Antibody Fv Against a Peptidase Inhibitor Family I36 Protein: Mutations at the Interface, Worked One by One

The target is a peptidase inhibitor family I36 protein from Actinomycetes; the sequence may be one domain of it.

Target sequence: MSAISARVRPLRVAVPLAASIGLLLSTGSGTAQADTTADPATACPFSRTLCLFDQPDYNGARFTAQSLNPPTGVCVDLVEHGWGGTRARSAVNNAPQTPVLFAGSDCTGSPLPLSGNGLNASFTFDAKSVIVH

The site combines a strand surface with the loops around it. The strands offer Val74, Cys75, Val100, Phe102, Pro111, Pro113 and Ile131, a largely apolar patch. The loops add Met1, Ser2, Asn69, Thr72, Gly73, Gln97, Thr98, Asp106, Cys107, Thr108 and His133, which bring polar groups and one acidic side chain, Asp106.

The binder is an antibody Fv, a heavy-chain and a light-chain variable domain, each numbered sequentially from its first residue.

Starting design: VH: DVQLQESGPSLVKPSQTLSLTCSVTGDNIEFQPASWIRKFPGNRLEYMGYVGFEEDTYYNPSLKSRISITRDTSKNQYYLDLNSVTTEDTATYYCANNFGRYWGQGTLVTVSA VL: DIVLTQSPATLSVTPGNSVSLSCRASQSVGSSLHWYQQKSHESPRLLIKAASTLVSGIPSRFSGSGSGTDFTLSINSVETEDFGMYFCQQDSSYPLTFGGGTKLEIK

Predicted starting complex, target first:
Amino acid sequence: MSAISARVRPLRVAVPLAASIGLLLSTGSGTAQADTTADPATACPFSRTLCLFDQPDYNGARFTAQSLNPPTGVCVDLVEHGWGGTRARSAVNNAPQTPVLFAGSDCTGSPLPLSGNGLNASFTFDAKSVIVH
Amino acid sequence: DVQLQESGPSLVKPSQTLSLTCSVTGDNIEFQPASWIRKFPGNRLEYMGYVGFEEDTYYNPSLKSRISITRDTSKNQYYLDLNSVTTEDTATYYCANNFGRYWGQGTLVTVSA
Amino acid sequence: DIVLTQSPATLSVTPGNSVSLSCRASQSVGSSLHWYQQKSHESPRLLIKAASTLVSGIPSRFSGSGSGTDFTLSINSVETEDFGMYFCQQDSSYPLTFGGGTKLEIK
Repeated sequence: MSAISARVRPLRVAVPLAASIGLLLSTGSGTAQADTTADPATACPFSRTLCLFDQPDYNGARFTAQSLNPPTGVCVDLVEHGWGGTRARSAVNNAPQTPVLFAGSDCTGSPLPLSGNGLNASFTFDAKSVIVH
Repeated sequence: DVQLQESGPSLVKPSQTLSLTCSVTGDNIEFQPASWIRKFPGNRLEYMGYVGFEEDTYYNPSLKSRISITRDTSKNQYYLDLNSVTTEDTATYYCANNFGRYWGQGTLVTVSA
Repeated sequence: DIVLTQSPATLSVTPGNSVSLSCRASQSVGSSLHWYQQKSHESPRLLIKAASTLVSGIPSRFSGSGSGTDFTLSINSVETEDFGMYFCQQDSSYPLTFGGGTKLEIK
């Protein structure tokens, strides 16, 4: 059995209550996107971690996942964590091997390997699970 | 439905190589790691090793250099080779993929002169 | 190697009663402890992954708890289909190892 243990960290962005007092946003709706392409190192500053983002170019909300047994990988249920479907739109991978999104649960069905040398700036894929190393 | 099935000889003589095939239907193995596990008489389970989808391997040190695990994605199959077998290798052999979710039915291999 | 010690070796129970099976690791495995069921002449079936996560398709009467070195598999209201062998398995450290098993049998 390869590793079936995973460390999964949901997005930890605080509810924007305090930030949105934001004199800078001042209840504005439809603010412009902060950046067309976020710096991958800043967007995903965690070693041995897959970061998924819900906007292209490493922007938006972030989901992180890390295998507790890095050489063997682990299957992570995206639906259980609220990241199923086409929610993930870009990814930064700091783990040693290519993560693979799957259309089925339990890492079954049609795959999308995120093979852009750790940087996948834009994709659309209806995923239920992902292999992370 | 994903199904795994082991095939190969049920009887092997000492000193020979045990070669088993795991055939997979109902899913593509291209991005699936797989493991081989055996169950000895007396119900002891031993993890033998795995092959990852990037062709990385791990082998249990108890099997040393006797073991080789490979795959052929064009045939949707995994393979186990165990060299220089002895009667202590008599066991039921299982393949498993999807991190232990899918298992073959197992095949009993007896090593006997 | 991490040794997993399961107790009891055999557990006799009347259907409808609840049981708990123990697995103790010789060193901490964190939550990297998994539970399998194996009935006679069948392959192992994964029940619980990562100590406490119920696998899809497994009845909710199964549950797991524990971390570190002491783990428990619980079956609430045992059914006749539940009799068989139960194994714990760790993947915190290589080689991956299994416990010796607990046989659950009808009283």

All structures here are models, and every gain, loss or absence of change is a computed estimate, not a measurement. Each candidate is compared with the current lead, which at first is the starting design.

1. Where does the variant with heavy-chain N98D, light-chain D91E and light-chain L96F land relative to the current lead? Prediction: Far below it, so the lead is unchanged. In the lead, heavy-chain Asn98 (CDR-H3) hydrogen-bonds through its side chain to the backbone of target Asp106 and Cys107. Light-chain Asp91 (CDR-L3) bonds to Ser5 and the backbone of Ile4, and its own backbone bonds to Asn69. Light-chain Leu96 only grazes Met1 and Ser2. The variant has no reliable bound model, so its new contacts are unknown. One likely problem is that N98D sets a negative charge near target Asp106, but the three mutations cannot be separated.

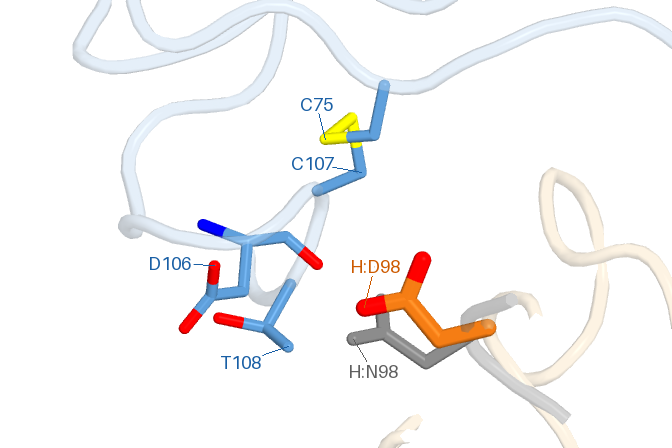
Heavy-chain N98D laid onto the earlier design's pose, with the old side chain gray, the new one orange and target residues Cys75, Asp106, Cys107 and Thr108 blue. Here and below, any dashes link polar atoms that lie close in one sampled model; only those that persist from model to model count as bonds in the text.

2. Do heavy-chain F99Y, heavy-chain R101P and light-chain L96W together favour binding or disfavour it? Prediction: They disfavour it, and the lead stays. Heavy-chain Phe99 (CDR-H3) lies against target Ile4, Gly73, Val74, Cys75 and Ile131, while heavy-chain Arg101 packs against Asp106 and forms a salt bridge with it. Light-chain Leu96 has only a marginal touch on Met1 and Ser2. No dependable pose shows what replaces these contacts. Proline has no charge to pair with Asp106, which probably hurts, though the shares of F99Y and L96W remain unknown.

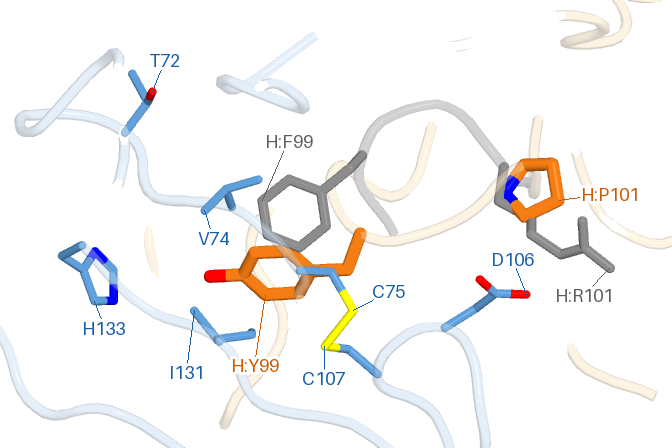
Heavy-chain F99Y and R101P laid onto the earlier design's pose, with target residues Thr72, Val74, Cys75, Asp106, Cys107, Ile131 and His133.

3. Does heavy-chain F53V do anything to binding at all? Prediction: Yes, it weakens it by a large margin, and the lead is kept. Phe53 (CDR-H2) packs on target Val100 and His133. The model does not settle on a trustworthy position for Val53. Since this is the only mutation, the loss belongs to it; the likely reason is that valine is smaller and lacks the aromatic ring, so it covers less of this surface.

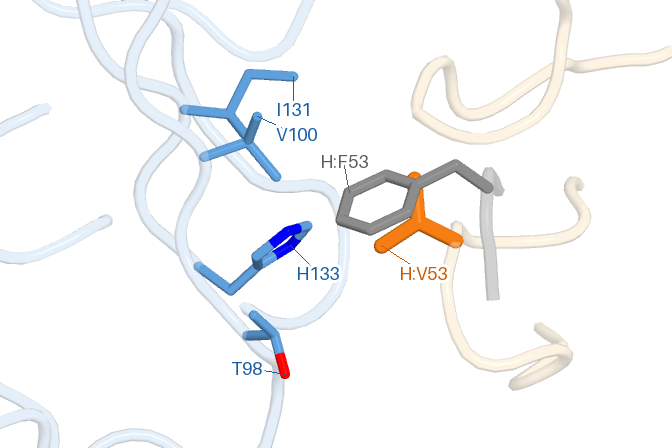
Heavy-chain F53V beside target residues Thr98, Val100, Ile131 and His133.

4. What is the net effect on binding when the current lead is altered to give the heavy-chain Q32V variant? Prediction: A net gain in binding, so Val32 is carried forward. In CDR-H1, the Gln32 side chain hydrogen-bonds to the backbone of target Cys107. Val32 gives up that bond and packs on Phe102 instead. Nearby, heavy-chain Asn98 loses its bond to the backbone of Asp106. The gain despite two lost hydrogen bonds suggests that an apolar side chain suits the neighbourhood of Phe102 better than an amide.

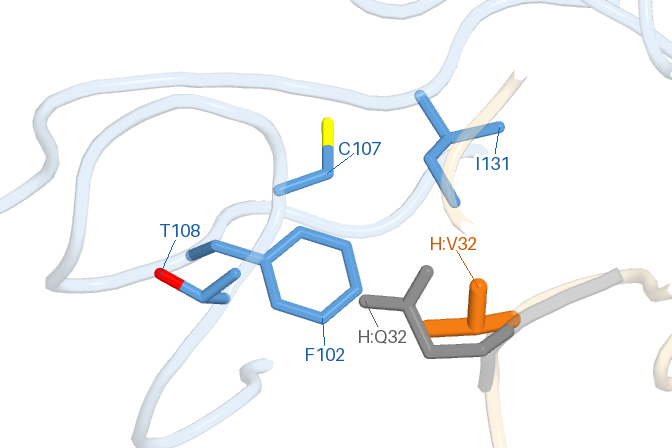
Heavy-chain Q32V beside target residues Phe102, Cys107, Thr108 and Ile131.

5. How does the heavy-chain F31I variant bind the target compared with the current lead? Prediction: It binds more weakly, and the lead is retained. Phe31 (CDR-H1) packs on target Val100, Phe102, Pro111 and Pro113; Ile31 keeps the first three but not Pro113. Elsewhere, heavy-chain Phe53 picks up Pro113, Asp56 picks up Gln97, and Asn98 regains its bond to the Asp106 backbone. Against that, heavy-chain Asp27 loses its contacts with Thr108 and the Gly109 backbone, and light-chain Leu96 loses Met1. The simplest inference is that this patch of prolines and Phe102 prefers an aromatic ring to a branched aliphatic chain.

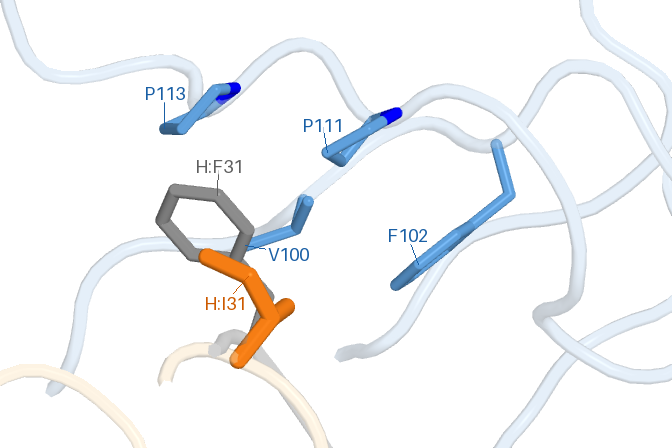
Heavy-chain F31I beside target residues Val100, Phe102, Pro111 and Pro113.

6. Heavy-chain N98L with light-chain L96T: worth it? Prediction: Probably not; binding falls sharply, and the lead is unchanged. In the current lead, heavy-chain Asn98 lies lightly against target Asp106, Cys107 and Thr108, and light-chain Leu96 packs on Met1. The variant's pose is too uncertain to read. Leucine cannot hydrogen-bond through its side chain as asparagine can, a plausible cost in this polar loop, but L96T may contribute too.

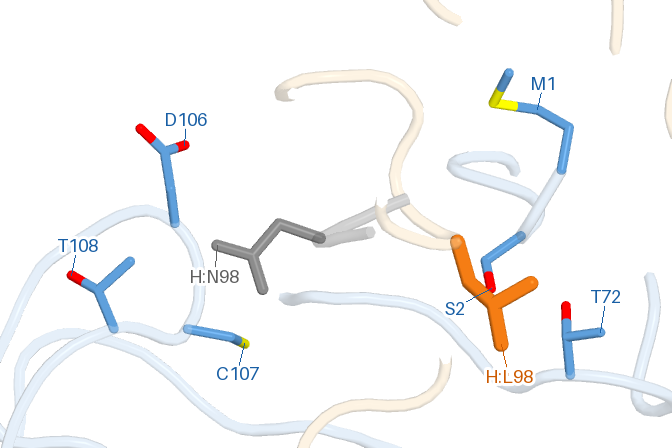
Heavy-chain N98L laid onto the earlier design's pose, with target residues Met1, Ser2, Thr72, Asp106, Cys107 and Thr108.

7. Where does the heavy-chain E54L variant land relative to the current lead? Prediction: Far below it, and Glu54 stays. This CDR-H2 side chain hydrogen-bonds to both the backbone and the side chain of target Thr98. Leu54 has no well-defined place in the model. With a single mutation the loss is attributable to it, most likely because leucine can make neither of those hydrogen bonds.

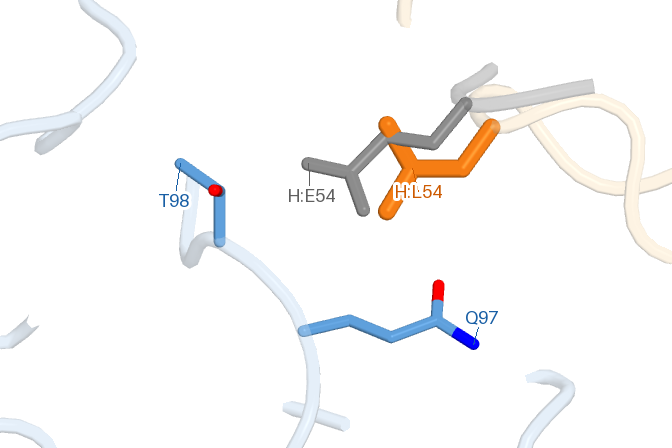
Heavy-chain E54L beside target residues Gln97 and Thr98.

8. Do heavy-chain P33L and light-chain H34L together favour binding or disfavour it? Prediction: They disfavour it strongly, so neither is adopted. Heavy-chain Pro33 (CDR-H1) makes only slight contact with target Thr72 and Ile131, while light-chain His34 (CDR-L1) packs on Ile4. Without a credible pose for the pair, the contacts do not explain the size of the drop or show which mutation causes it.

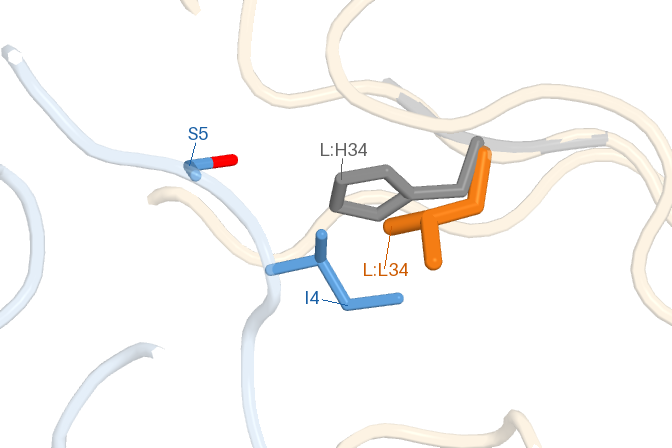
Light-chain H34L laid onto the earlier design's pose, with target residues Ile4 and Ser5.

9. Do light-chain K49I and light-chain D91V do anything to binding together? Prediction: Yes, they weaken it greatly, and the lead holds. Lys49, a framework residue, packs on target Ile4. Asp91 (CDR-L3) packs on Ala3, hydrogen-bonds to Ser5 through its side chain and to Asn69 through its backbone. The new contacts cannot be read with confidence. Valine's side chain cannot replace the bond to Ser5, a probable part of the loss, though K49I also removes a positive charge and the two are not tested apart.

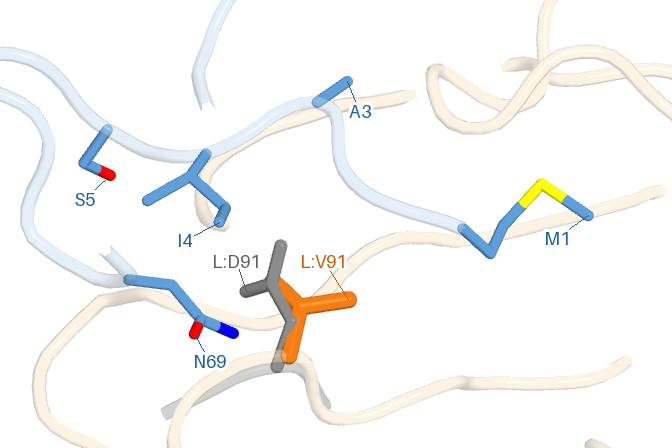
Light-chain D91V beside target residues Met1, Ala3, Ile4, Ser5 and Asn69.

10. What is the net effect on binding when the current lead is altered to give the variant with heavy-chain F31Y, heavy-chain A34S and light-chain Y94L? Prediction: A net gain in binding, and all three are carried forward. Tyr31 keeps every contact of Phe31: target Val100, Phe102, Pro111 and Pro113. Residue 34 touches nothing steadily before or after. Light-chain Leu94 keeps Pro71 but gives up Thr72. Heavy-chain Phe53 gains Pro113, Asp56 gains Gln97, Asn98 regains the Asp106 backbone, and Asp27 loses Thr108 and Gly109. Those same shifts accompany the weaker F31I, so they do not account for the gain alone. Keeping an aromatic ring at 31 fits both results, but credit is shared among three mutations.

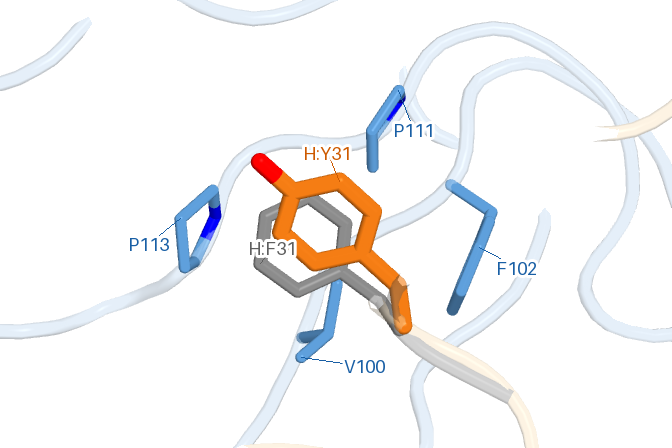
Heavy-chain F31Y beside target residues Val100, Phe102, Pro111 and Pro113.

11. How does the heavy-chain R101H variant bind the target compared with the current lead? Prediction: It binds far more weakly, and Arg101 remains. Arginine packs on target Asp106 and forms a salt bridge with it; His101 still packs there and hydrogen-bonds, but the salt bridge is gone. Heavy-chain Phe99 gains Cys107 and light-chain Asp91 gains Ile4, while heavy-chain Asn98 loses the Asp106 backbone. The inference is that Asp106 wants a full positive charge, not merely a polar partner.

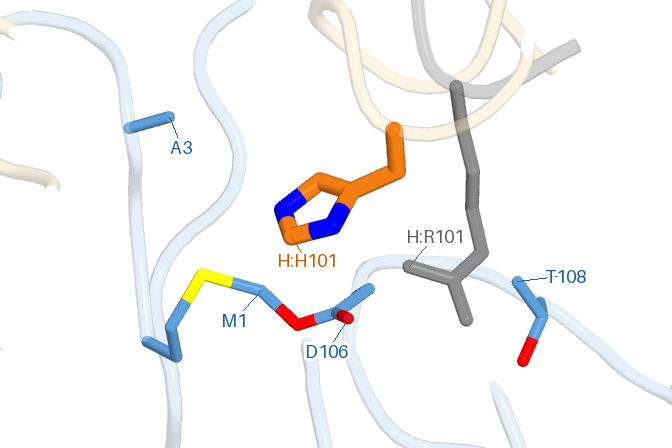
Heavy-chain R101H beside target residues Met1, Ala3, Asp106 and Thr108.

12. Heavy-chain R101S: worth it? Prediction: Probably not; a large fall in binding is expected, and the lead is unchanged. Ser101 has no lasting contact with the target, so both the packing on Asp106 and the salt bridge disappear. Heavy-chain Asn98 also loses its bonds to the backbone of Asp106 and Cys107, gaining only a backbone-to-backbone bond with Ser2. Serine is probably too short, and is uncharged, to do arginine's work.

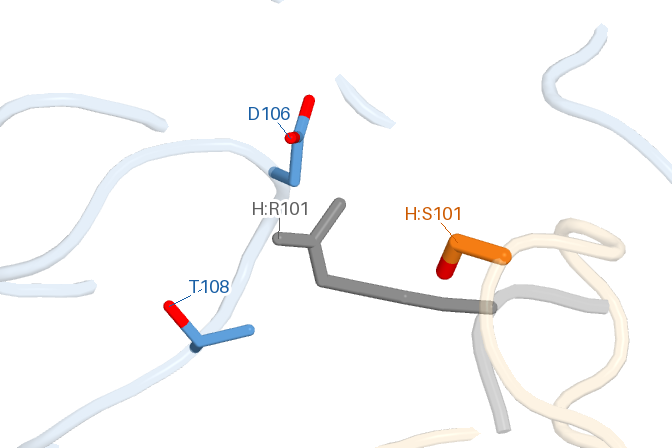
Heavy-chain R101S beside target residues Asp106 and Thr108.

13. Where does the heavy-chain D56I variant land relative to the current lead? Prediction: Below it, so Asp56 is kept. Asp56 (CDR-H2) packs on target Gln97; Ile56 packs on Gln97 and Pro71. The added contact comes with a shifted pose: heavy-chain Tyr50 loses its bond to the Pro71 backbone, Arg101 its packing on Asp106, and light-chain Leu94 its packing on Pro71, while the backbone of light-chain Ser92 gains Asn69. The weakened packing at Asp106 may be the main cost.

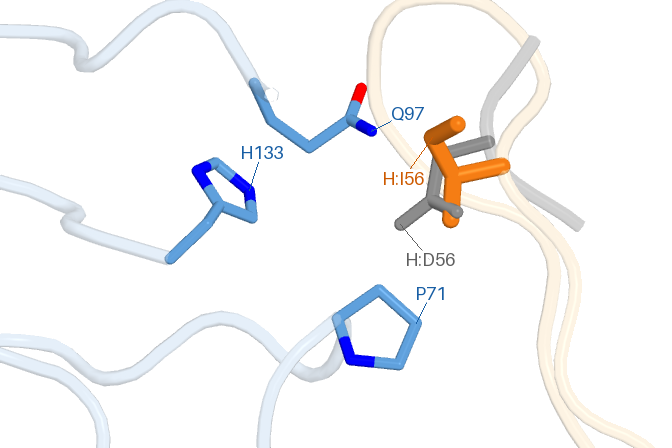
Heavy-chain D56I beside target residues Pro71, Gln97 and His133.

14. Do heavy-chain G52D and heavy-chain G100L together favour binding or disfavour it? Prediction: They favour it, and both are carried forward. Gly52 (CDR-H2) has no steady contact, and Asp52 only brushes target His133. Gly100 (CDR-H3) barely meets Met1, and Leu100 has no steady contact at all. The pose shifts, light-chain Leu94 gains Thr72, and heavy-chain Tyr50 loses its bond to the Pro71 backbone. These small changes do not clearly explain the gain, and the two mutations are not separated.

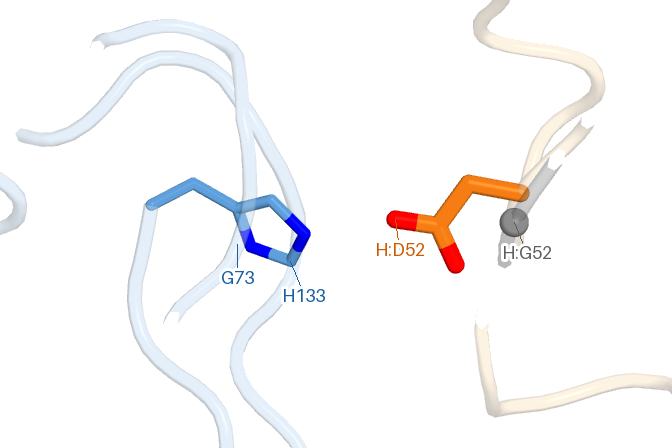
Heavy-chain G52D beside target residues Gly73 and His133.

The overall best design is the one reached here, carrying heavy-chain F31Y, Q32V, A34S, G52D and G100L with light-chain Y94L. It is predicted to bind far better than the starting design.

Final design: VH: DVQLQESGPSLVKPSQTLSLTCSVTGDNIEYVPSSWIRKFPGNRLEYMGYVDFEEDTYYNPSLKSRISITRDTSKNQYYLDLNSVTTEDTATYYCANNFLRYWGQGTLVTVSA VL: DIVLTQSPATLSVTPGNSVSLSCRASQSVGSSLHWYQQKSHESPRLLIKAASTLVSGIPSRFSGSGSGTDFTLSINSVETEDFGMYFCQQDSSLPLTFGGGTKLEIK

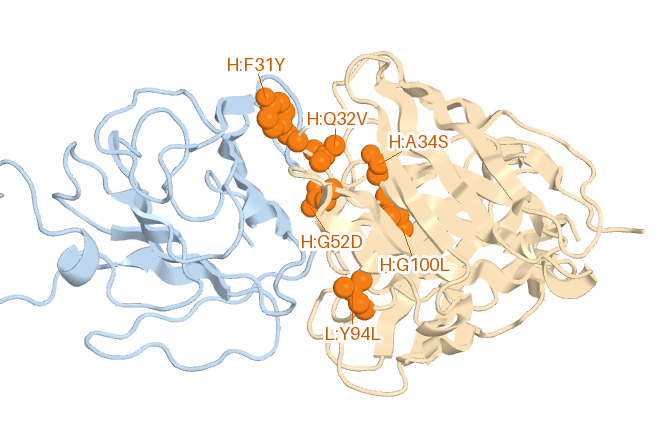
The whole final complex, target pale blue and binder pale orange, with the side chains that differ from the start as orange spheres.

What does this target want from a binder? The predictions favour an aromatic side chain at heavy-chain 31, against Val100, Phe102, Pro111 and Pro113, and a small apolar one at 32, against Phe102. They favour phenylalanine at 53, where valine alone costs a great deal, and glutamate at 54, to hydrogen-bond with Thr98. Arginine at 101 answers Asp106: histidine and serine each fall far short, and proline fails in company. Asp56 is better kept than replaced by isoleucine.

Other advice is less certain because mutations came together. Asparagine at heavy-chain 98 looks worth keeping, since aspartate and leucine both appear in losing groups. The same caution covers heavy-chain Phe99 and light-chain Lys49, Asp91 and Leu96. In the final model, Lys49 also forms a salt bridge with Asp106, which supports keeping positive charge there. What to avoid, on these predictions, is losing the positive charge facing Asp106, shrinking the aromatic at 53, or putting a purely apolar side chain where Thr98 needs a hydrogen-bonding partner.